Q: The target is the calcium/calmodulin-dependent protein kinase II association-domain-containing protein from Xanthomonas citri: MADLYAPDGVLLPTVSNEVRASREQIENYFEMFLTKKPQGVVNYRTVRVLDDDSAVDAGVYTFTLTDKAGNKSNVQARYTFVYEKRDGKWLIINHHSSAMPEVDTRAAVAKAK

The starting nanobody, numbered sequentially along its chain, is: EVQLQESGGGLVQAGGSLRLSCAASGSNFINLPAGWYRQAPGKQREVVAVIFFSGGTYYVDSVKGRFTISRDNAKNTVYLQMNSLKPEDTAVYYCNVQALGPLLSDEWGKGTLVTVSS

Predicted complex (target, then binder):
């Protein structure tokens, strides 16, 4: 999981004030996040190739989470991934995930039903 | 939501050619790593070809020199040109767009059948 990140990659998670700027900090984040049995899909994305070794990917994804009781919930977030090619591999050097700040009550009610 | 639709499959004699197309709808997947996988009857799905962010490509050894992956960003479409087809190329061919993020699902097409007769 953390192998997707460069050793000096940075993760800014949606629901934590702590920026994860080391492989250990990123691993610790995913150790907690994986307890929620997350499964994610990208809703939409825009990718811009900056050069032969760099790209930026921004969009919205939705994670389905499962609590200990087996209840499922969805968390949608806006994201940015910055990728850099290192030793033939494309790695995440920066990942920002932020909450959806606007609430559309009609849309939220429809999804909950 | 991104949906991938393959086309261009069919029946062809050995030595012939086919061009597969994969068009995306619902979201822009231009520049994402995309590729073609195939599954022959009774076998596991295998990678055939991948095109990466900057246009670099990967091919499985059995198709090198015969197959070419390409993409047309204006049409949001990825292609697989298949030349010098052999009976062992017979399979259902699936388009894939890589998610490239932790815990995110790739996008897959429903598949298109390619049958190569001897």
């Amino acid at each position: 999981m953390a192998d997707l990140y460069a050793p000096d990659g940075v993760l800014l998670p949606t629901v934590s004030n702590e920026v994860r700027a080391s492989r250990e900090q990123i691993e610790n984040y995913f150790e907690m996040f994986l307890t929620k049995k997350p499964q994610g899909v990208v809703n939409y994305r825009t990718v811009r190739v900056l050069d032969d070794d760099s790209a930026v990917d921004a969009g919205v994804y939705t994670f389905t989470l499962t609590d200990k009781a087996g209840n499922k919930s969805n968390v949608q977030a806006r994201y940015t991934f910055v990728y850099e090619k290192r030793d033939g591999k494309w790695l995440i050097i920066n990942h920002h995930s932020s909450a959806m700040p606007e609430v559309d009550t009609r849309a939220a009610v429809a999804k909950a039903k | 939501e991104v949906q991938l639709q393959e086309s261009g499959g069919g029946l062809v004699q050995a030595g012939g050619s086919l061009r597969l197309s994969c068009a995306a709808s619902g979201s822009n997947f231009i520049n994402l790593p995309a590729g073609w996988y195939r599954q022959a009857p009774g076998k596991q799905r295998e990678v055939v070809a991948v095109i990466f962010f900057s246009g670099g490509t990967y091919y499985v050894d059995s198709v090198k020199g015969r197959f070419t992956i390409s993409r047309d960003n204006a049409k949001n479409t990825v292609y697989l040109q298949m030349n010098s087809l052999k009976p062992e190329d017979t399979a259902v061919y699936y388009c894939n767009v890589q998610a490239l993020g932790p815990l995110l699902s790739d996008e897959w097409g429903k598949g298109t059948l390619v049958t190569v007769s001897s």

A: The structures and effects described here are computed rather than measured, so they are plausible but unverified predictions.

Q: The first design is L32→W + G101→L. The binder's L32, in CDR1, rests against target R45 and V47, while G101, in CDR3, grazes target L4 and F81. Is predicted binding tighter or looser?

A: Much looser, so the starting design remains the parent, the best so far. The variant has no reliable bound position. Both edits add bulk and may crowd the interface, but their effects cannot be separated.

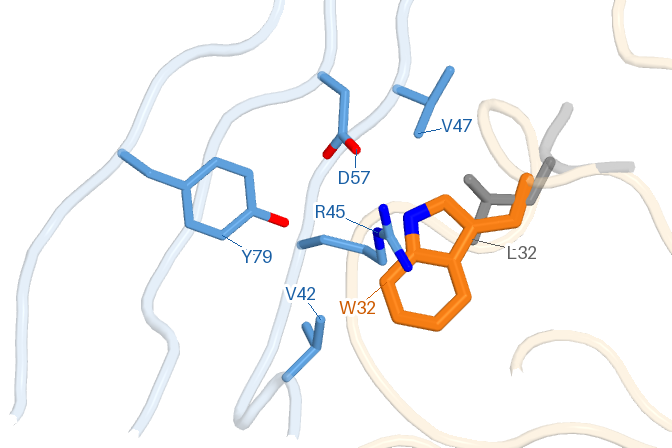
L32→W overlaid on the parent's pose, with the old side chain gray, the new one orange, and target residues including R45 and V47 blue. Only one of the repeated predictions is pictured each time, with dashes for its possible hydrogen bonds; the description keeps to bonds found in a majority of the models.

Q: In N28→D + L32→M, both edits fall in CDR1, where N28 brushes target R45 and L32 contacts target R45 and V47. True or false: this is expected to cost binding.

A: True, a great deal, and the complex becomes uncertain. An aspartate near an arginine looks attractive, but proximity does not guarantee a salt bridge, and methionine lacks leucine's branched shape. Either edit could be responsible.

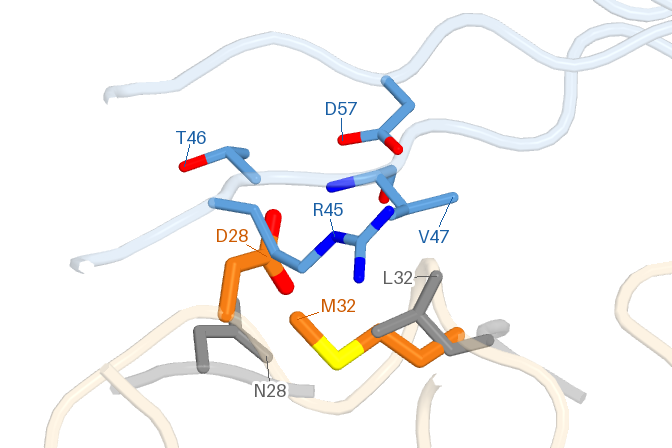
N28→D + L32→M on the parent's pose, beside target R45, T46 and V47.

Q: The binder's L100, in CDR3, lies against target Y83. Is complex formation favored or disfavored by L100→D?

A: Strongly disfavored in the prediction, with no dependable placement of the binder. Aspartate probably gives up hydrophobic contact with the tyrosine ring while bringing a charge that is costly to shield from water.

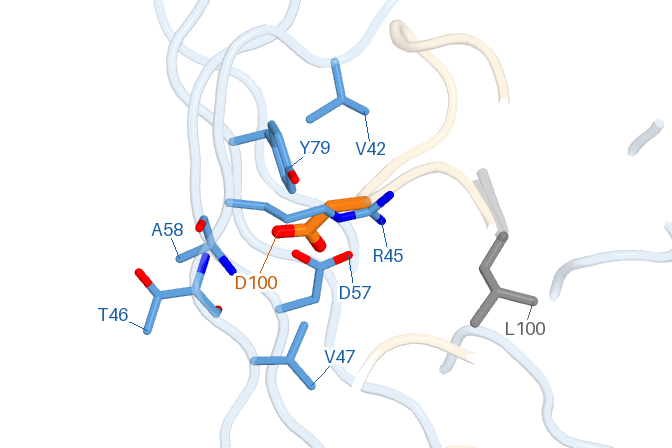
L100→D on the parent's pose, with target R45, V47, D57 and Y79.

Q: Further along CDR3, L104 nestles among target G40, Y61, F63 and F81. Does L104→F make a better binder?

A: No, a far worse one is predicted, and its contacts cannot be assigned. Aromatic neighbors might seem to invite another ring, but the space may suit leucine's shape better than a broad, rigid side chain.

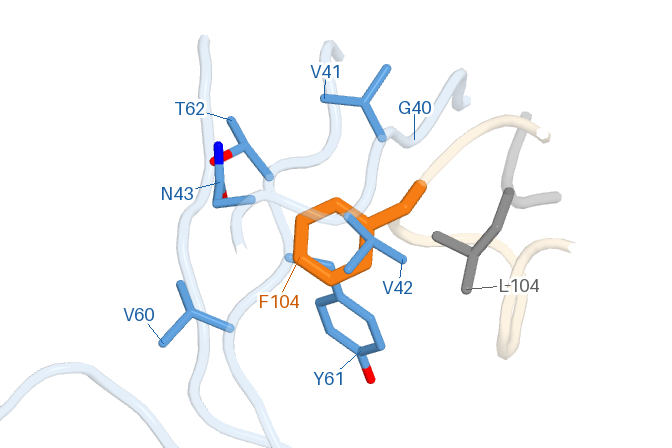
L104→F on the parent's pose, near target G40, V42 and Y61.

Q: Its neighbor L103 touches target M1, F30, F33, L34, P38 and F63, and forms a backbone-to-backbone hydrogen bond with target G40. Is L103→F predicted to bind more strongly?

A: Yes, it appears to, and this design becomes the parent. F103 keeps the same partners and the hydrogen bond. The larger ring likely fills this hydrophobic, phenylalanine-rich pocket more completely.

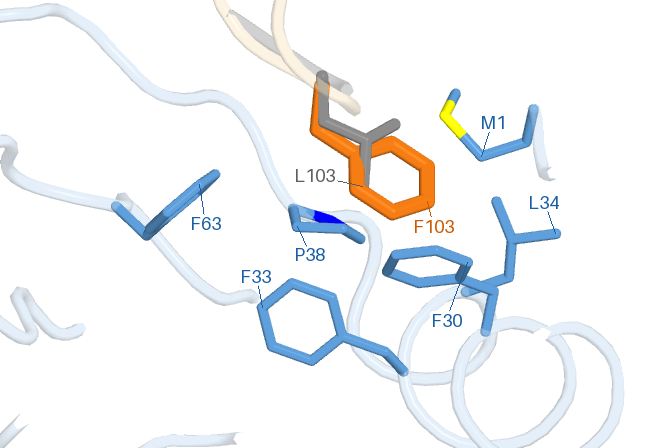
L103→F among target M1, F30, F33, L34, P38 and F63.

Q: In CDR2, F52 leans on target W90, and F53 on target V47, V49, A55, Y83 and W90. Relative to the new parent, is F52→V + F53→M tighter or looser?

A: Looser, by prediction. V52 hardly reaches W90, and M53 keeps A55, Y83 and W90 but loses both target valines. Hydrogen bonds from binder S54 to target D52 and from binder L100 to target Y83 also disappear. The rings probably cover this patch better, though neither edit is isolated.

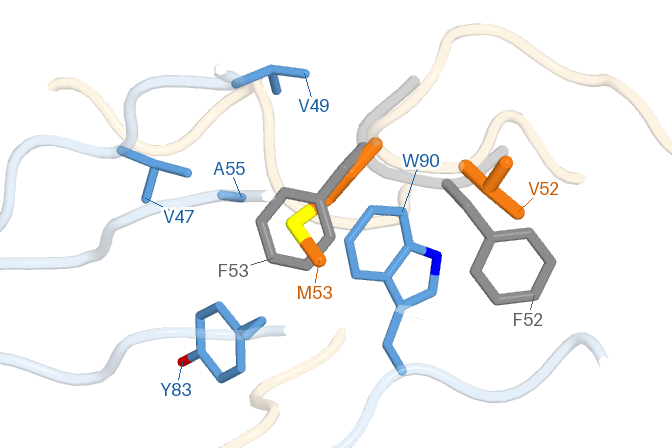
F52→V + F53→M with target V47, V49, A55, Y83 and W90.

Q: The binder's F103 occupies the pocket around target F30, F33 and F63. True or false: F103→D would sacrifice binding.

A: True, predicted binding falls sharply, and no trustworthy complex emerges. A short, charged side chain is likely a poor substitute for a ring in such oily surroundings.

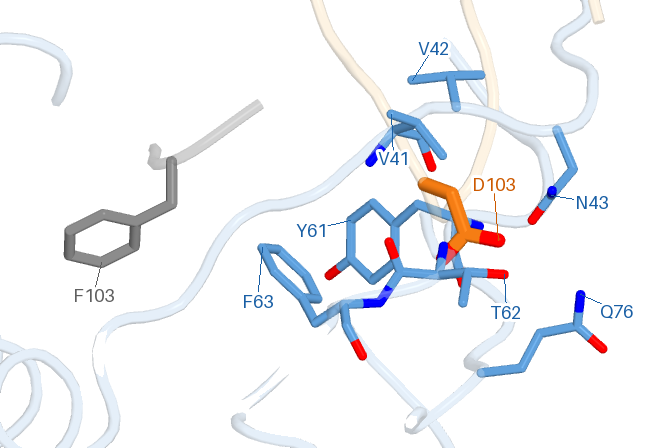
F103→D on the parent's pose, with target V41, Y61 and F63.

Q: In this parent, L104 contacts target G40, V42, Y61, F63 and F81. Does L104→R favor or disfavor the complex?

A: It is computed to disfavor it heavily, leaving the binding geometry unresolved. Arginine can stack against aromatic rings, but its length and charge seem hard to accommodate here.

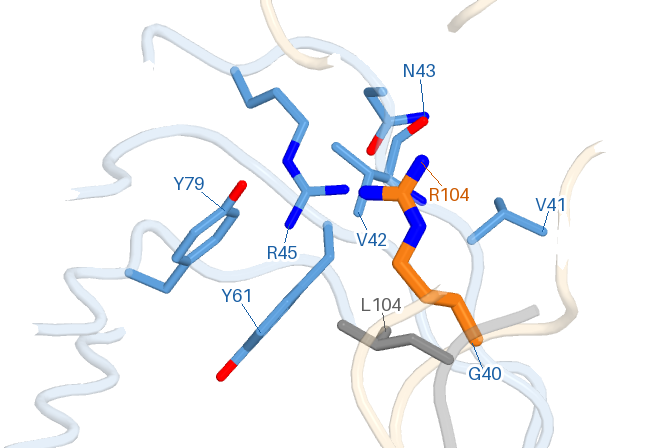
L104→R on the parent's pose, near target G40, V42, R45 and Y61.

Q: The binder's Q98, in CDR3, only skims target R45. Does Q98→R make a better binder?

A: No, predicted binding is about the same, and the parent stays. R98 also just skims R45, while binder F53 loses contact with target V49. Position 98 seems too peripheral for the added charge to matter much.

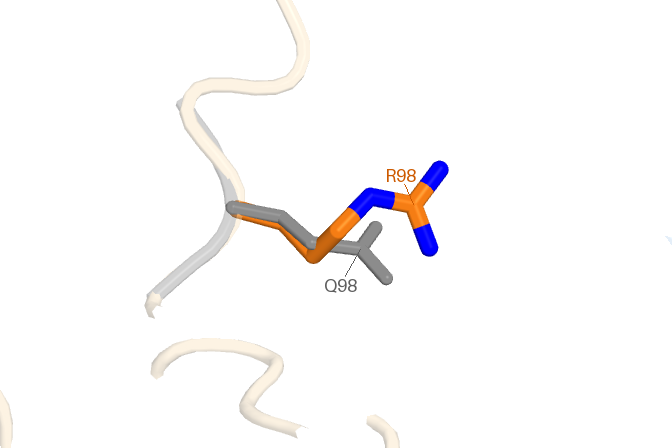
Q98→R, with no target residue close enough to be drawn.

Q: The parent's L100 sits against target Y83 and hydrogen-bonds to it through the binder backbone. Is L100→M predicted to bind more strongly?

A: Yes, it appears stronger, and M100 joins F103 in the parent. Both interactions with Y83 persist. Elsewhere, binder F53 loses target V49, binder L104 loses target F81, and binder S105 loses its backbone hydrogen bond with target G40. Flexible methionine may settle better against the ring, but the contacts do not explain the gain.

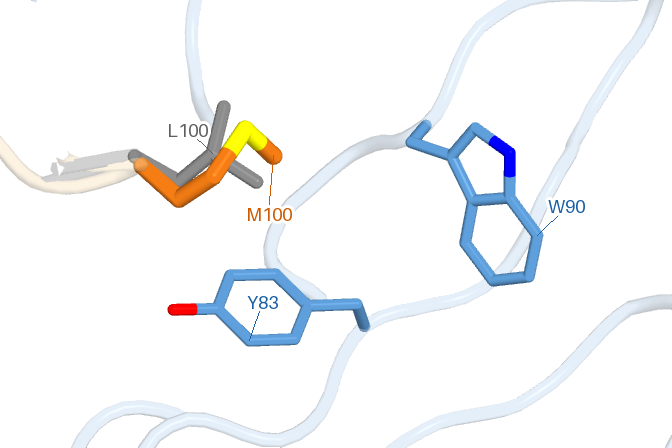
L100→M beside target Y83 and W90.

Q: The binder's F53 now touches target V47, A55, Y83 and W90. Is F53→Q tighter or looser than the parent?

A: Far looser in the prediction, without a well-defined bound arrangement. Glutamine's polar amide probably cannot replace the broad nonpolar face that phenylalanine offers this patch.

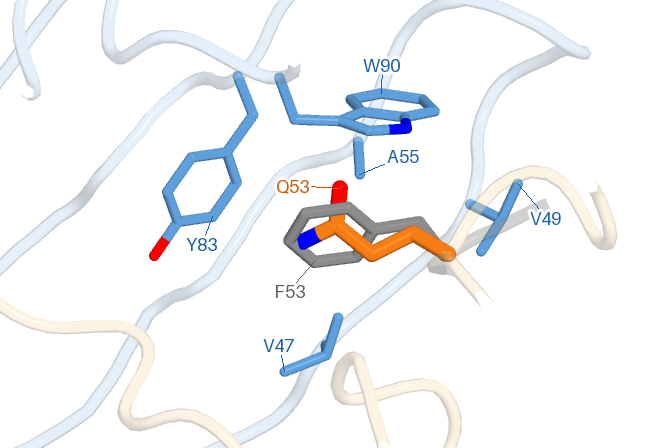
F53→Q on the parent's pose, among target V47, A55, Y83 and W90.

Q: In CDR1, the parent's S27 has no consistent target contact, and I30 only grazes target V47. True or false: S27→Y + I30→A would cost some binding.

A: False; it gains predicted binding, and both edits enter the parent. Y27 lies against target V42 and R45 and hydrogen-bonds to R45, while A30 still grazes V47. The tyrosine's added reach is a plausible explanation, but the gain belongs to the pair.

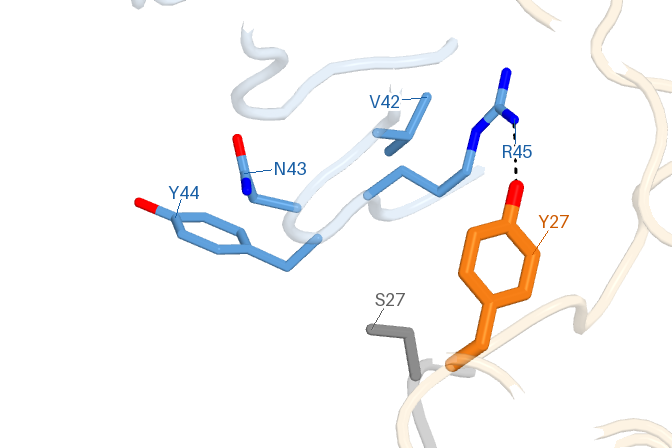
S27→Y with target V42, N43, Y44 and R45.

Q: The binder's L104 now meets target G40, V42, Y61 and F63. Is complex formation favored or disfavored by L104→M?

A: Strongly disfavored, according to the prediction. M104 keeps target G40, V42 and Y61, but trades F63 for V41. Hydrophobicity alone seems insufficient here, and leucine's branched shape may be what fits.

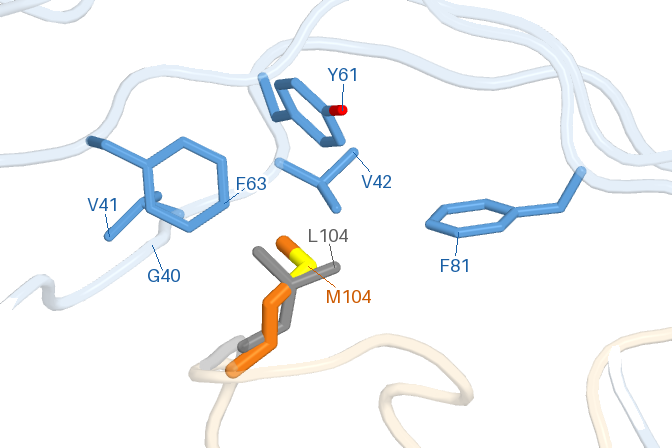
L104→M among target G40, V41, V42, Y61 and F63.

Q: Binder L32 rests on target R45 and V47, and binder F53 on target V47, A55, Y83 and W90. Does L32→F + F53→Y improve the binder?

A: No, it is predicted to be much worse. Both residues keep their partners, and binder Y27 gains target Y44. However, hydrogen bonds vanish between binder N31 and the target V47 backbone, and between the binder A99 backbone and target R45. Extra bulk at either position may push these groups out of alignment.

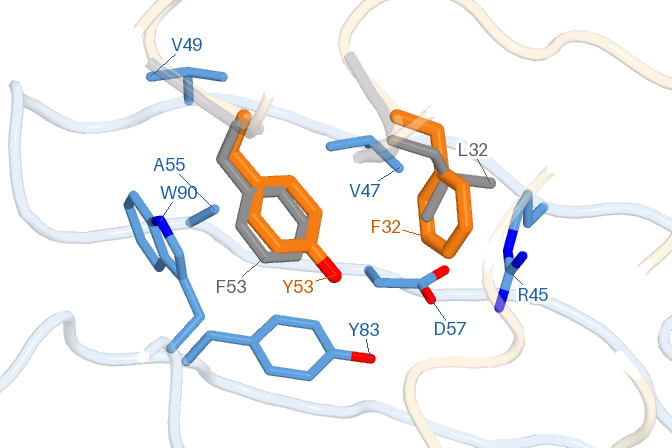
L32→F + F53→Y with target R45, V47, A55, Y83 and W90.

Q: N28 in CDR1 brushes target R45, while P102 in CDR3 tucks against target L4, Y5, F30 and F81. Is N28→S + P102→R predicted to bind more strongly?

A: No, it appears to bind far more weakly, with no reliable docking position. Arginine would put charge into a hydrophobic spot and remove proline's restraint on the loop, although the serine may contribute too.

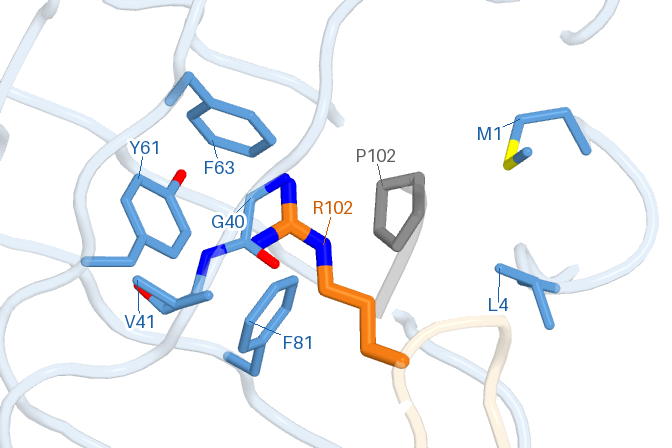
P102→R on the parent's pose, near target M1, L4, F63 and F81.

Q: The binder's F103 still contacts target M1, F30, F33, L34, P38 and F63. Is F103→V tighter or looser?

A: Much looser, as modelled, and its placement is uncertain. Valine is hydrophobic but probably too short to fill the pocket, consistent with phenylalanine also outperforming leucine.

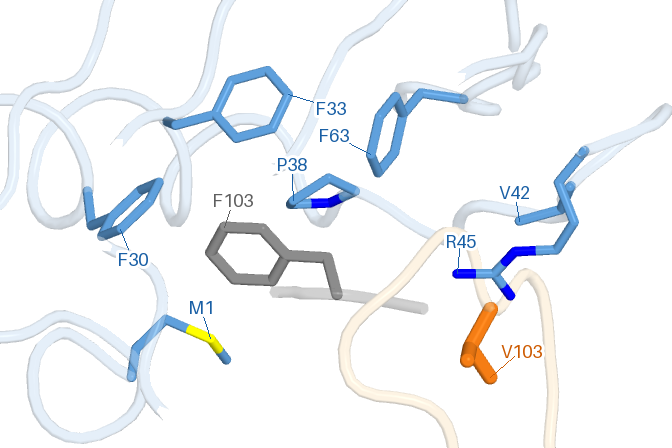
F103→V on the parent's pose, with target M1, F30, F33 and F63.

Q: L104→R comes up again on the current parent, where the leucine touches target G40, V42, Y61 and F63. True or false: binding would suffer.

A: True, the predicted loss is again large, with no convincing complex. The edits adopted since apparently make this site no more hospitable to a long, charged side chain.

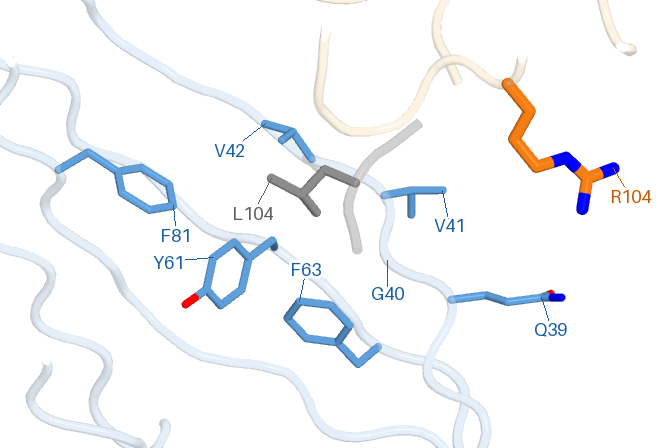
L104→R on the parent's pose, beside target G40, V42, Y61 and F63.

Q: Binder Y27 contacts target V42 and hydrogen-bonds to target R45, while binder F103 sits among target F30, F33 and F63. Does Y27→S + F103→D favor or disfavor the complex?

A: It is expected to disfavor it greatly, and no contacts can be trusted. F103→D was very damaging alone in an earlier parent, so this says little about restoring the serine.

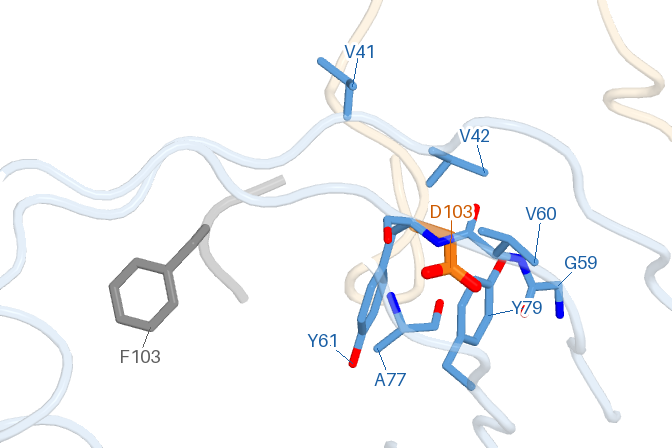
F103→D on the parent's pose, near target V41, V42, Y61 and Y79.

Q: In CDR3, G101 lightly touches target L4, F81 and I92. Does G101→I make a better binder?

A: No, predicted binding is about the same, so the parent stays. I101 reaches target R45, Y61, Y79 and F81; binder S54 gains target W90, and binder P102 gains target I92. Meanwhile, binder Y27 loses its packing against R45, binder L104 loses Y61, and binder F103 loses its backbone hydrogen bond with target G40. The gains and losses may cancel.

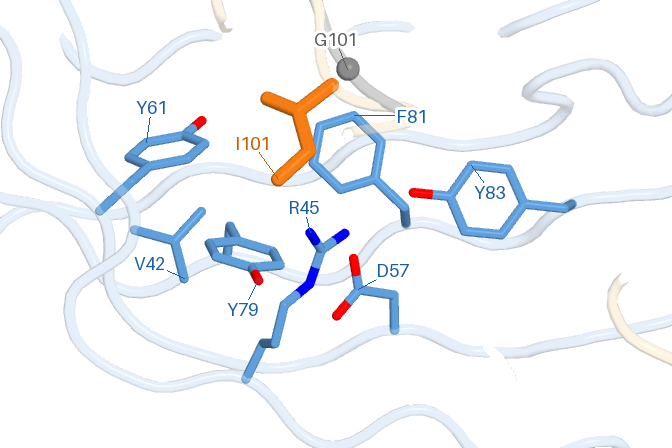
G101→I among target R45, Y61, Y79 and F81.

Q: Which design comes out best overall?

A: The one carrying S27→Y + I30→A + L100→M + L103→F, which has a confidently modelled interface and is predicted to bind far better than the start: EVQLQESGGGLVQAGGSLRLSCAASGYNFANLPAGWYRQAPGKQREVVAVIFFSGGTYYVDSVKGRFTISRDNAKNTVYLQMNSLKPEDTAVYYCNVQAMGPFLSDEWGKGTLVTVSS

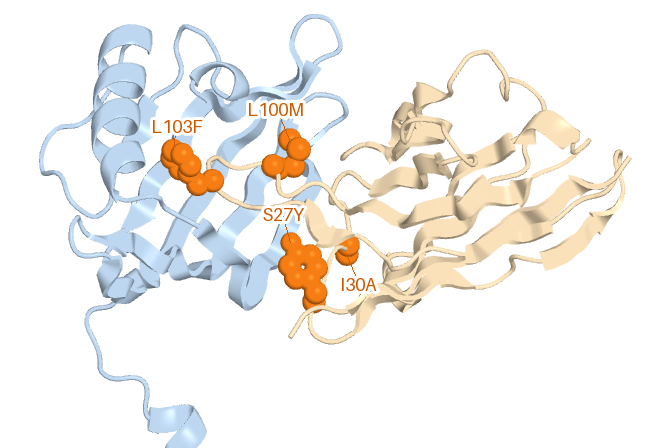
The final complex, with the target pale blue, the binder pale orange, and side chains that differ from the start as orange spheres.

Q: What does this target want from a binder?

A: The predictions favor a hydrophobic CDR3 with closely matched shapes. At binder position 103, phenylalanine suits the pocket around target F30, F33 and F63 better than leucine, and far better than valine or aspartate. Position 104 favors leucine over phenylalanine, methionine and arginine, while position 100 favors methionine against target Y83. The binder's P102 seems worth keeping, though it changes only in a paired edit.

In CDR2, they favor phenylalanine at 53, and possibly 52, against the patch around target W90. In CDR1, they favor Y27 together with A30, and retaining L32 against target R45 and V47. The hydrogen bonds made by binder N31, S54 and A99 also look worth preserving.

They argue against putting charged or polar side chains at the hydrophobic anchors, shrinking those anchors, or adding bulk that gains contacts at the expense of existing hydrogen bonds.